Nanobody mutations at the interface with a DUF192 protein

The target was a DUF192 domain-containing protein from unclassified Candidatus Micrarchaeota.

Target sequence: MVQVRKKANKRVLWPYCATASTHFRKMKGIMFKKAFEPLLFDFDEEGTRRNAIHSFFCPQFDAVFLDSSKKIVDVIPQIKPWNPFIVPAKPARYLIETPAGDAKRVRVKIGMQLEWK

Starting nanobody, numbered sequentially like the target: QVQLVESGGGSVQAGGSLRLSCAASGSTSTEAIFGWFRQAPGKEREGVAALVSDDGETYYANSVKGRFTVSLDNAKNTVYLQMNSLKPEDTALYYCAALVRLKLGGGDPELKAYWGQGTQVTVSA

The predicted pose of the binder on its target:
């Protein structure tokens, strides 16, 4: 678990964020969960198509993609299930999957710099 | 490329059982998610069961838990769906899907979904 904050003013966006760093954890994500803590992915390398995600068997969720400097480069809200190929609009290294509506609630936007520890 | 071929569908009375098979060809048995989906006439496609080939972890829709079992035979590259205690509400076209991450042509790996053509299951009251 890590805490995710806005770097500029240290505002806590998500006090508890699970991490998915293994290949298998990245494949499973939030499948078949009704409720889940936000999930942070590290793709190891920055990219677009190589870092595509899916929503098979997932509840609705928001996807927040960040580049290697942990800057938000894409926000895709309200992703519906059964989508096999969801691609970030710009190269991303990190992804945060949150319950649907959470990205708006915490007021993330493209260009925002995040940090976590 | 991946091809998926379902078999084992048919007609059965309520309370009966059927076993569906999904034979996969191509490079799919490792690092894939296999899923069974169903669609009744006039309804949306719904997920039934999924299996992660790497660790064998399985997932089920609430409507089928305790009645359906998904399994994988790695040697035959075949995914099975054992359906017990069938109900008329289980009547649908059942098809399997594979979600894989492939490295195509030496470029970036891509997440790809492959679908079978489906097999009909009909459960009479």
């Amino acid at each position: 678990m890590v805490q995710v904050r806005k770097k500029a003013n240290k505002r806590v966006l998500w006090p508890y964020c699970a991490t998915a760093s293994t290949h298998f954890r990245k494949m499973k994500g939030i499948m078949f969960k009704k409720a889940f803590e936000p999930l942070l992915f590290d793709f190891d390398e920055e990219g677009t198509r190589r870092n595509a995600i899916h929503s098979f068997f997932c509840p609705q969720f928001d996807a927040v993609f960040l580049d290697s400097s942990k800057k938000i480069v894409d926000v895709i809200p309200q992703i519906k299930p059964w989508n096999p190929f969801i691609v970030p609009a710009k190269p991303a290294r990190y992804l945060i999957e949150t319950p649907a509506g959470d990205a708006k609630r915490v007021r993330v936007k493209i260009g925002m710099q995040l940090e976590w520890k | 490329q991946v091809q998926l071929v379902e078999s084992g569908g048919g007609s059965v009375q309520a309370g009966g059982s059927l076993r569906l098979s999904c034979a996969a060809s191509g490079s799919t048995s490792t690092e894939a998610i296999f899923g069974w989906f169903r669609q009744a006439p006039g309804k949306e496609r719904e997920g039934v069961a999924a299996l992660v080939s790497d660790d064998g972890e399985t997932y089920y829709a609430n409507s089928v838990k305790g009645r359906f079992t998904v399994s994988l035979d790695n040697a035959k590259n075949t995914v099975y769906l054992q359906m017990n205690s069938l109900k008329p509400e289980d009547t649908a076209l059942y098809y399997c899907a594979a979600l894989v991450r492939l490295k195509l042509g030496g470029g970036d790996p891509e997440l790809k979904a492959y679908w079978g053509q489906g097999t009909q299951v009909t459960v009479s009251a």

All structures and outcomes were computed, not measured, with each effect inferred by comparing predicted interfaces.

Trial 1. When P109I was introduced into CDR3 of the starting binder, the predicted verdict for binding was a large improvement. Proline had only grazed target R49 and R50, whereas isoleucine packed against R50 and A52. Better nonpolar contact probably outweighed the loss of two polar links, from binder R101 to the target R50 backbone and from binder E110 to target R49. This variant became the working design.

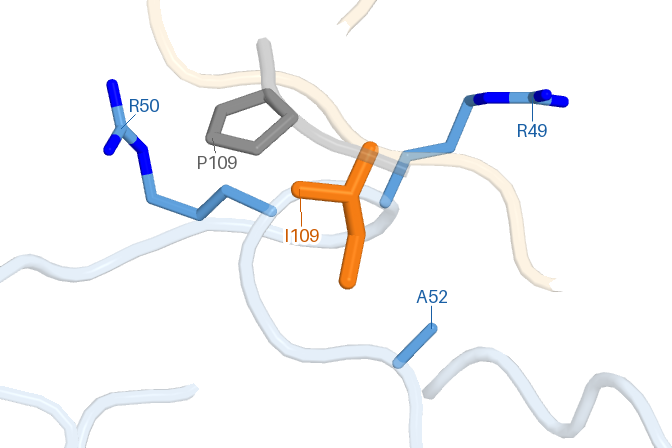
P109I beside target R49, R50 and A52, with the old side chain in gray, the new one in orange and target residues in blue. Throughout, dashed lines are the polar contacts of just the one model drawn; the discussion ignores those that don't recur across predictions.

Trial 2. With E31G/D108P, predicted binding came out far weaker than for the working design. Binder E31 in CDR1 had made no lasting contact, while D108 in CDR3 had rested against target R49. The variant could not be placed reliably, so any explanation was tentative, but proline removed an acid beside an arginine and may have constrained the loop. Both mutations were dropped.

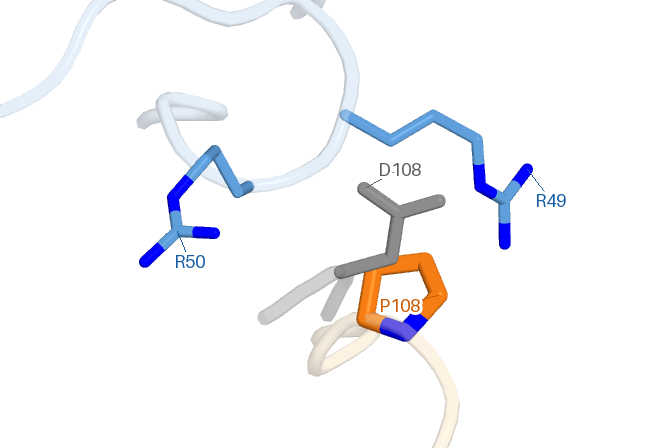
D108P near target R49 and R50.

Trial 3. For G35N/G106Y, modelled binding was much lower. Binder G35 in CDR1 had brushed target F57, and the backbone of G106 in CDR3 had hydrogen-bonded to target R50. No dependable complex emerged. Glycine permits close approaches and unusual backbone angles, which either replacement might have prevented. Neither was kept.

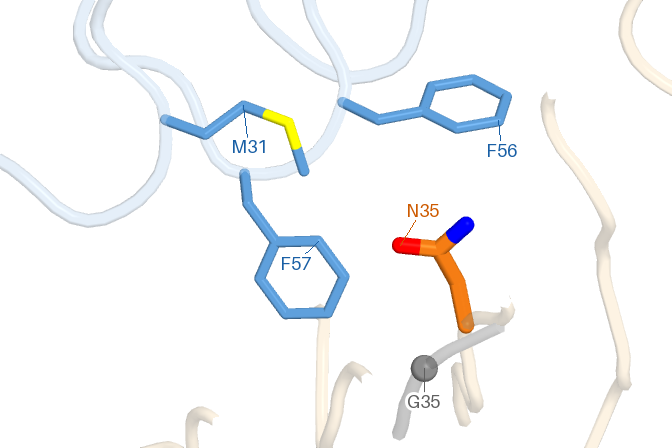
G35N near target M31, F56 and F57.

Trial 4. Binding was examined for I33V/D108G/E110D, and the predicted result was a large loss relative to the working design. Binder I33 in CDR1 had packed against target M27 and M31, D108 against R49, and E110 against F85. Each mutation shortened a contacting side chain, but the binding geometry became uncertain and no single cause could be identified. The variant was discarded.

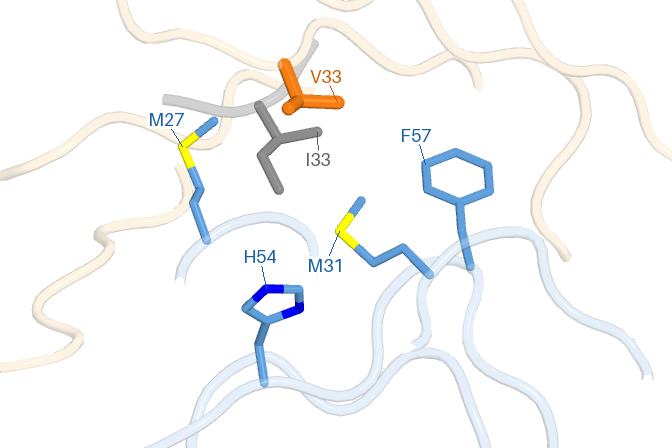
I33V near target M27, M31, H54 and F57.

Trial 5. The complex with the binder bearing L111M was predicted to be about as tight as before. This CDR3 leucine had touched target A52, I53 and F85; methionine kept F85 and reached M27 and H54 in place of the other two. Binder framework residue W115 also met target W82. One hydrophobic side chain apparently served as well as the other, and the working design was unchanged.

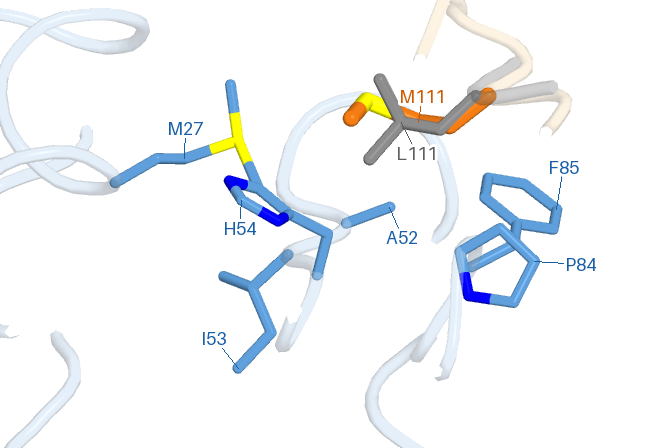
L111M among target M27, A52, I53, H54, P84 and F85.

Trial 6. When G35N/D54E was introduced, the computed verdict was a severe impairment, and the pair was rejected. Binder G35 had lain at the edge of target F57, while D54 in CDR2 had lacked a steady partner. The model gave no trustworthy arrangement. The recurrence of G35N from trial 3 suggested that asparagine fitted poorly near the aromatic ring, although it was never tested alone.

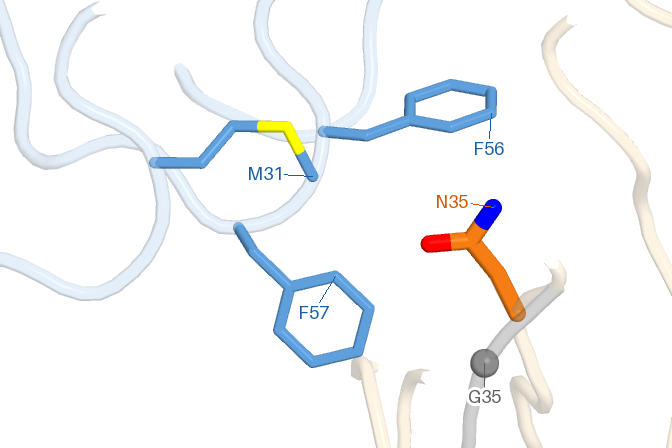
G35N beside target M31, F56 and F57.

Trial 7. With A97M/G106Y/I109V, all in CDR3, predicted binding came out far weaker. Binder M97 packed on target F56 and F57, where alanine had only skimmed F56, and framework F37 gained the same partners. However, Y106 lost the backbone hydrogen bond to target R50, and V109 held R50 but not A52. Loosening at this target loop plausibly outweighed the added packing. None of the mutations was retained.

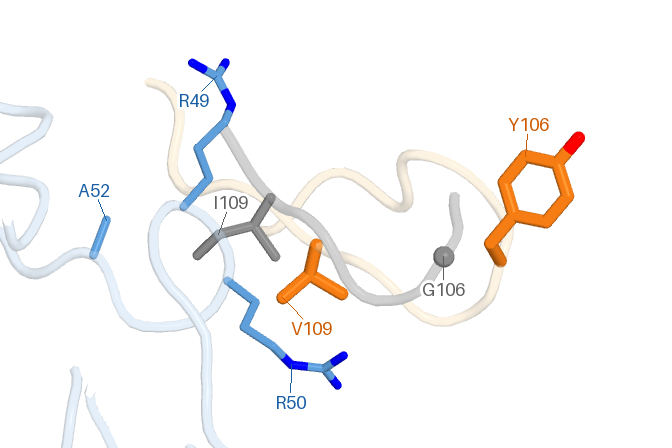
I109V and G106Y near target R49, R50 and A52.

Trial 8. For V52F/L111M, predicted binding was steady. In CDR2, binder V52 had touched target K28, whereas phenylalanine lay against F24 and M31; binder M111 added target H54 to the contacts of leucine. Binder I33 exchanged target M31 for F24, and binder D55 and E57 formed salt bridges with target R25. The new contacts brought no evident net benefit, and the working design stood.

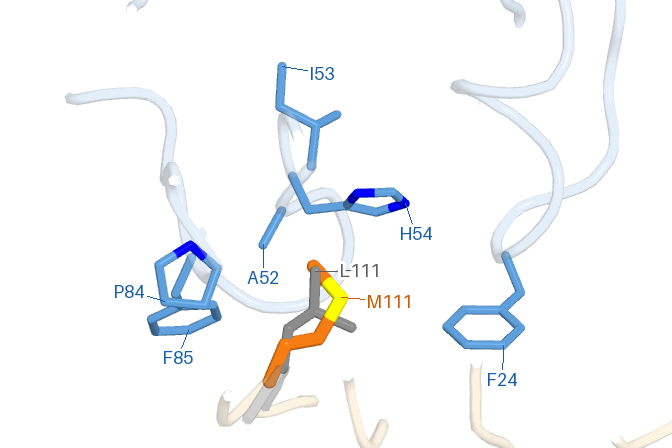
L111M among target F24, A52, I53, H54, P84 and F85.

Trial 9. Binding was examined for R101I/L111M, and the predicted result was a gain. Binder R101 in CDR3 had sat close to the like charge of target R25, on a helix, while isoleucine there made no stable contact. Binder M111 again added target H54, and W115 again met target W82. Since L111M alone had been neutral, relief of charge repulsion was the likeliest explanation. Both mutations entered the working design.

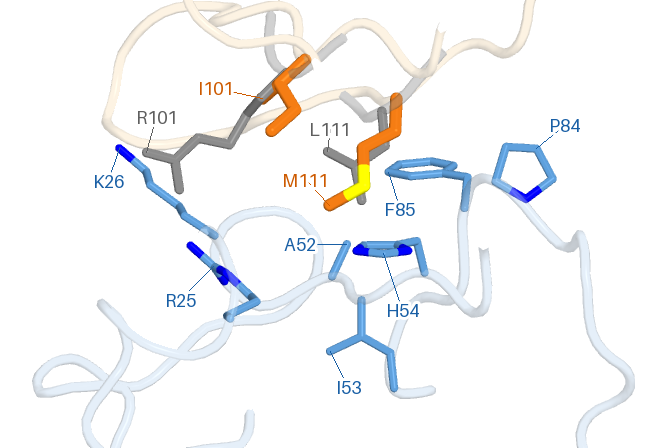
L111M and R101I with target R25, K26, A52, I53, H54 and F85.

Trial 10. The complex with the binder bearing G35F/D108S/I109V was predicted to be much looser. The mutations put a bulky ring at binder position 35 near target F57, removed the acid beside target R49, and trimmed the isoleucine lying on target R50 and A52. Crowding or lost packing could each have mattered, but the docking was too uncertain to distinguish them. All three were set aside.

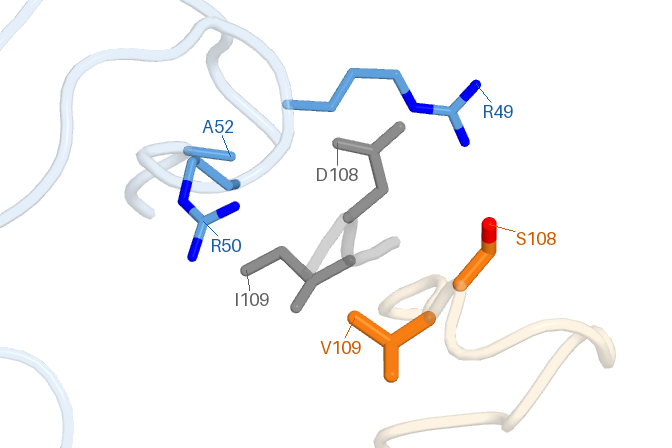
I109V and D108S, overlaid on the working design's pose, near target R49, R50 and A52.

Trial 11. When I33S was introduced, the predicted verdict was a large impairment. Binder I33 had packed against target M31 and F57, and serine maintained no contact. A new contact between binder I101 and target F24 did not compensate. This single mutation indicated that a small polar group could not replace isoleucine against these hydrophobic partners, and I33 stayed.

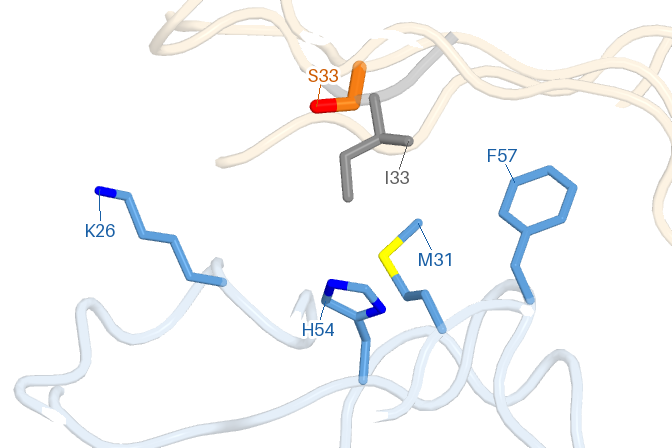
I33S near target K26, M31, H54 and F57.

Trial 12. With E31D/L99Y, modelled binding came out far weaker. In the working design, binder E31 had by then formed a salt bridge with target K26, and L99 in CDR3 nestled against target H54, F56 and P84. The shorter acid may have fallen short, or tyrosine may have overfilled the leucine site; without a reliable structure, neither could be confirmed. The pair was not adopted.

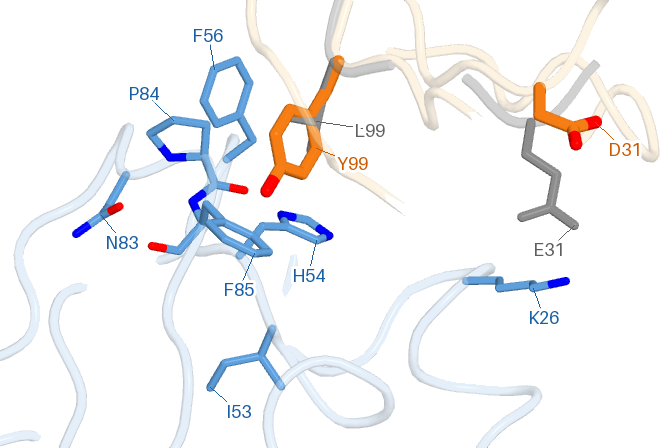
L99Y and E31D, overlaid on the working design's pose, near target K26, H54, F56 and P84.

Trial 13. For S29N/E57D, computed binding was essentially level. Binder position 29 in CDR1 had no consistent partner as either serine or asparagine. In CDR2, binder D57 formed a salt bridge with target K28 that glutamate had not sustained. Exposed ion pairs often repay little more than the cost of displacing water, which may explain the result. The working design was left as it was.

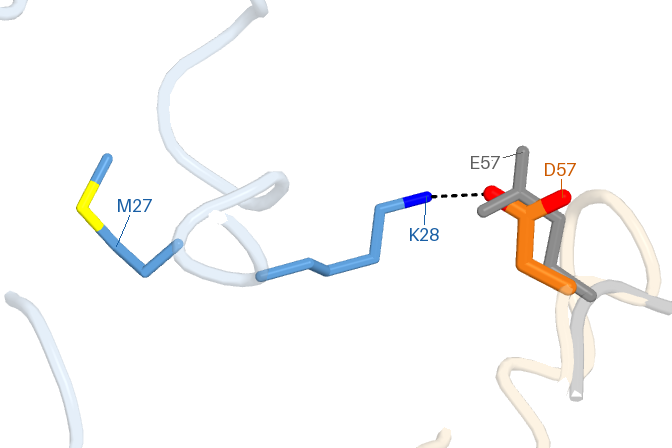
E57D near target M27 and K28.

Trial 14. Binding was examined for E31Y/I33Y/G107R, and the predicted result was a heavy loss. The mutations removed the acid paired with target K26, enlarged the binder side chain against target M31 and F57, and put a positive charge in CDR3 where glycine had grazed target R50. Each was a plausible liability, but no credible binding mode was found to separate them. The variant was dropped.

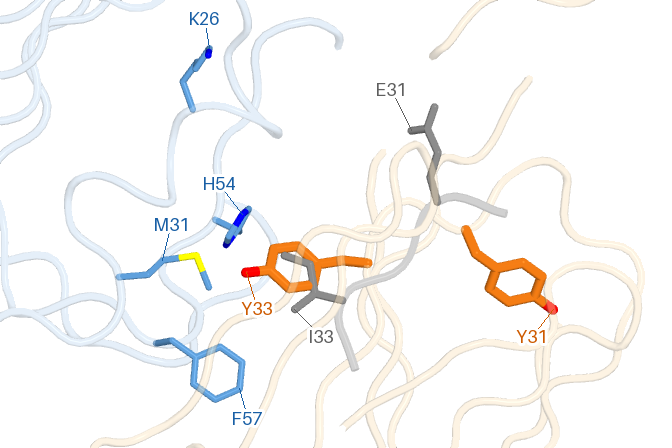
I33Y and E31Y near target K26, M31, H54 and F57.

Trial 15. The complex with the binder bearing V52F/Y59E/L102N was predicted to be tighter. In CDR2, binder Y59 had packed on target K28 and F32; glutamate formed a salt bridge with K28 while lying against M31 and F32. Binder F52 met target K26 and M31, where valine had no longer held a contact, and CDR3 position 102 remained unengaged. Other contacts shifted: binder D55 paired with target K26, I109 reached R25, and I33 moved from M31 to H54, while E110 lost F85 and M111 lost H54. Better charge matching and packing probably contributed, but no mutation was isolated. All three joined the working design.

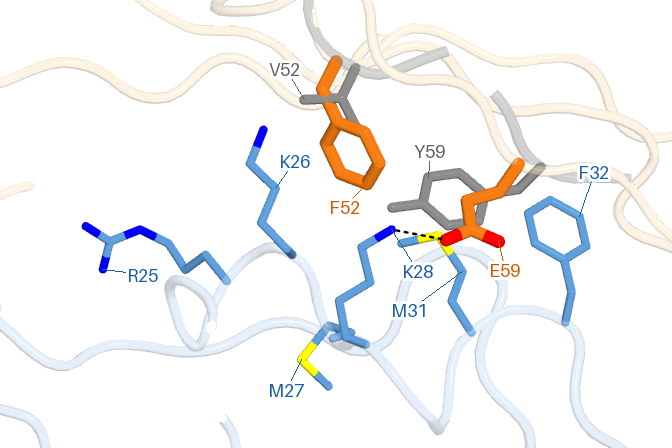
Y59E and V52F near target K26, K28, M31 and F32.

Trial 16. When A97M was introduced, the predicted verdict was no appreciable change. Methionine again packed on target F56 and F57, where alanine had scarcely reached F56, and binder E57 gained a salt bridge with target K26. The contacts did not explain the lack of benefit, but this tolerance pointed to the other mutations as the source of the loss in trial 7. A97M was not kept.

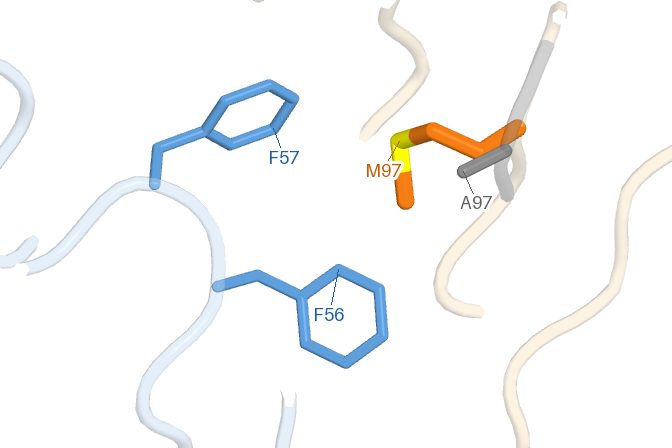
A97M beside target F56 and F57.

The best design was that of trial 15, carrying V52F/Y59E/R101I/L102N/P109I/L111M. It had a confidently modelled interface and was predicted to bind far better than the starting nanobody.

Final sequence: QVQLVESGGGSVQAGGSLRLSCAASGSTSTEAIFGWFRQAPGKEREGVAALFSDDGETEYANSVKGRFTVSLDNAKNTVYLQMNSLKPEDTALYYCAALVINKLGGGDIEMKAYWGQGTQVTVSA

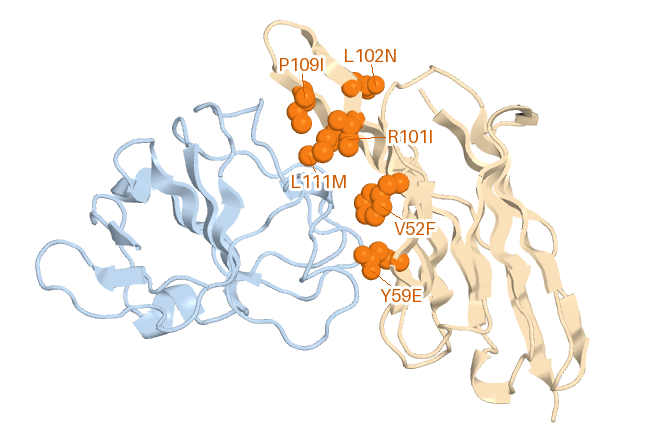
The final complex, with the target in pale blue, the binder in pale orange and side chains that differ from the start as orange spheres.

The predictions favored hydrophobic side chains against the target's loops. Isoleucine at binder 109, near target R25, R50 and A52, gave the clearest single gain, and isoleucine at binder 33, near target M31, H54 and F57, was costly to replace with serine. Binder 111 accepted leucine or methionine against target A52, I53 and F85. Binder L99 and A113 covered target F56 and P84, binder F37 and W115 met target W82, and binder A50 lay on target F32 and F57.

Around the target's basic residues, the predictions favored acidic or neutral partners. Binder D54 and D55 paired with target K26, next to binder F52, and binder E57 and E59 paired with target K28, although an extra salt bridge did not guarantee a gain. The main things to avoid were a positive charge at binder 101, near target R25, and a small polar residue at binder 33. Replacing binder G35, G106 or D108, or shortening I109, was also disfavored, with less certainty because those changes were only tested in combinations.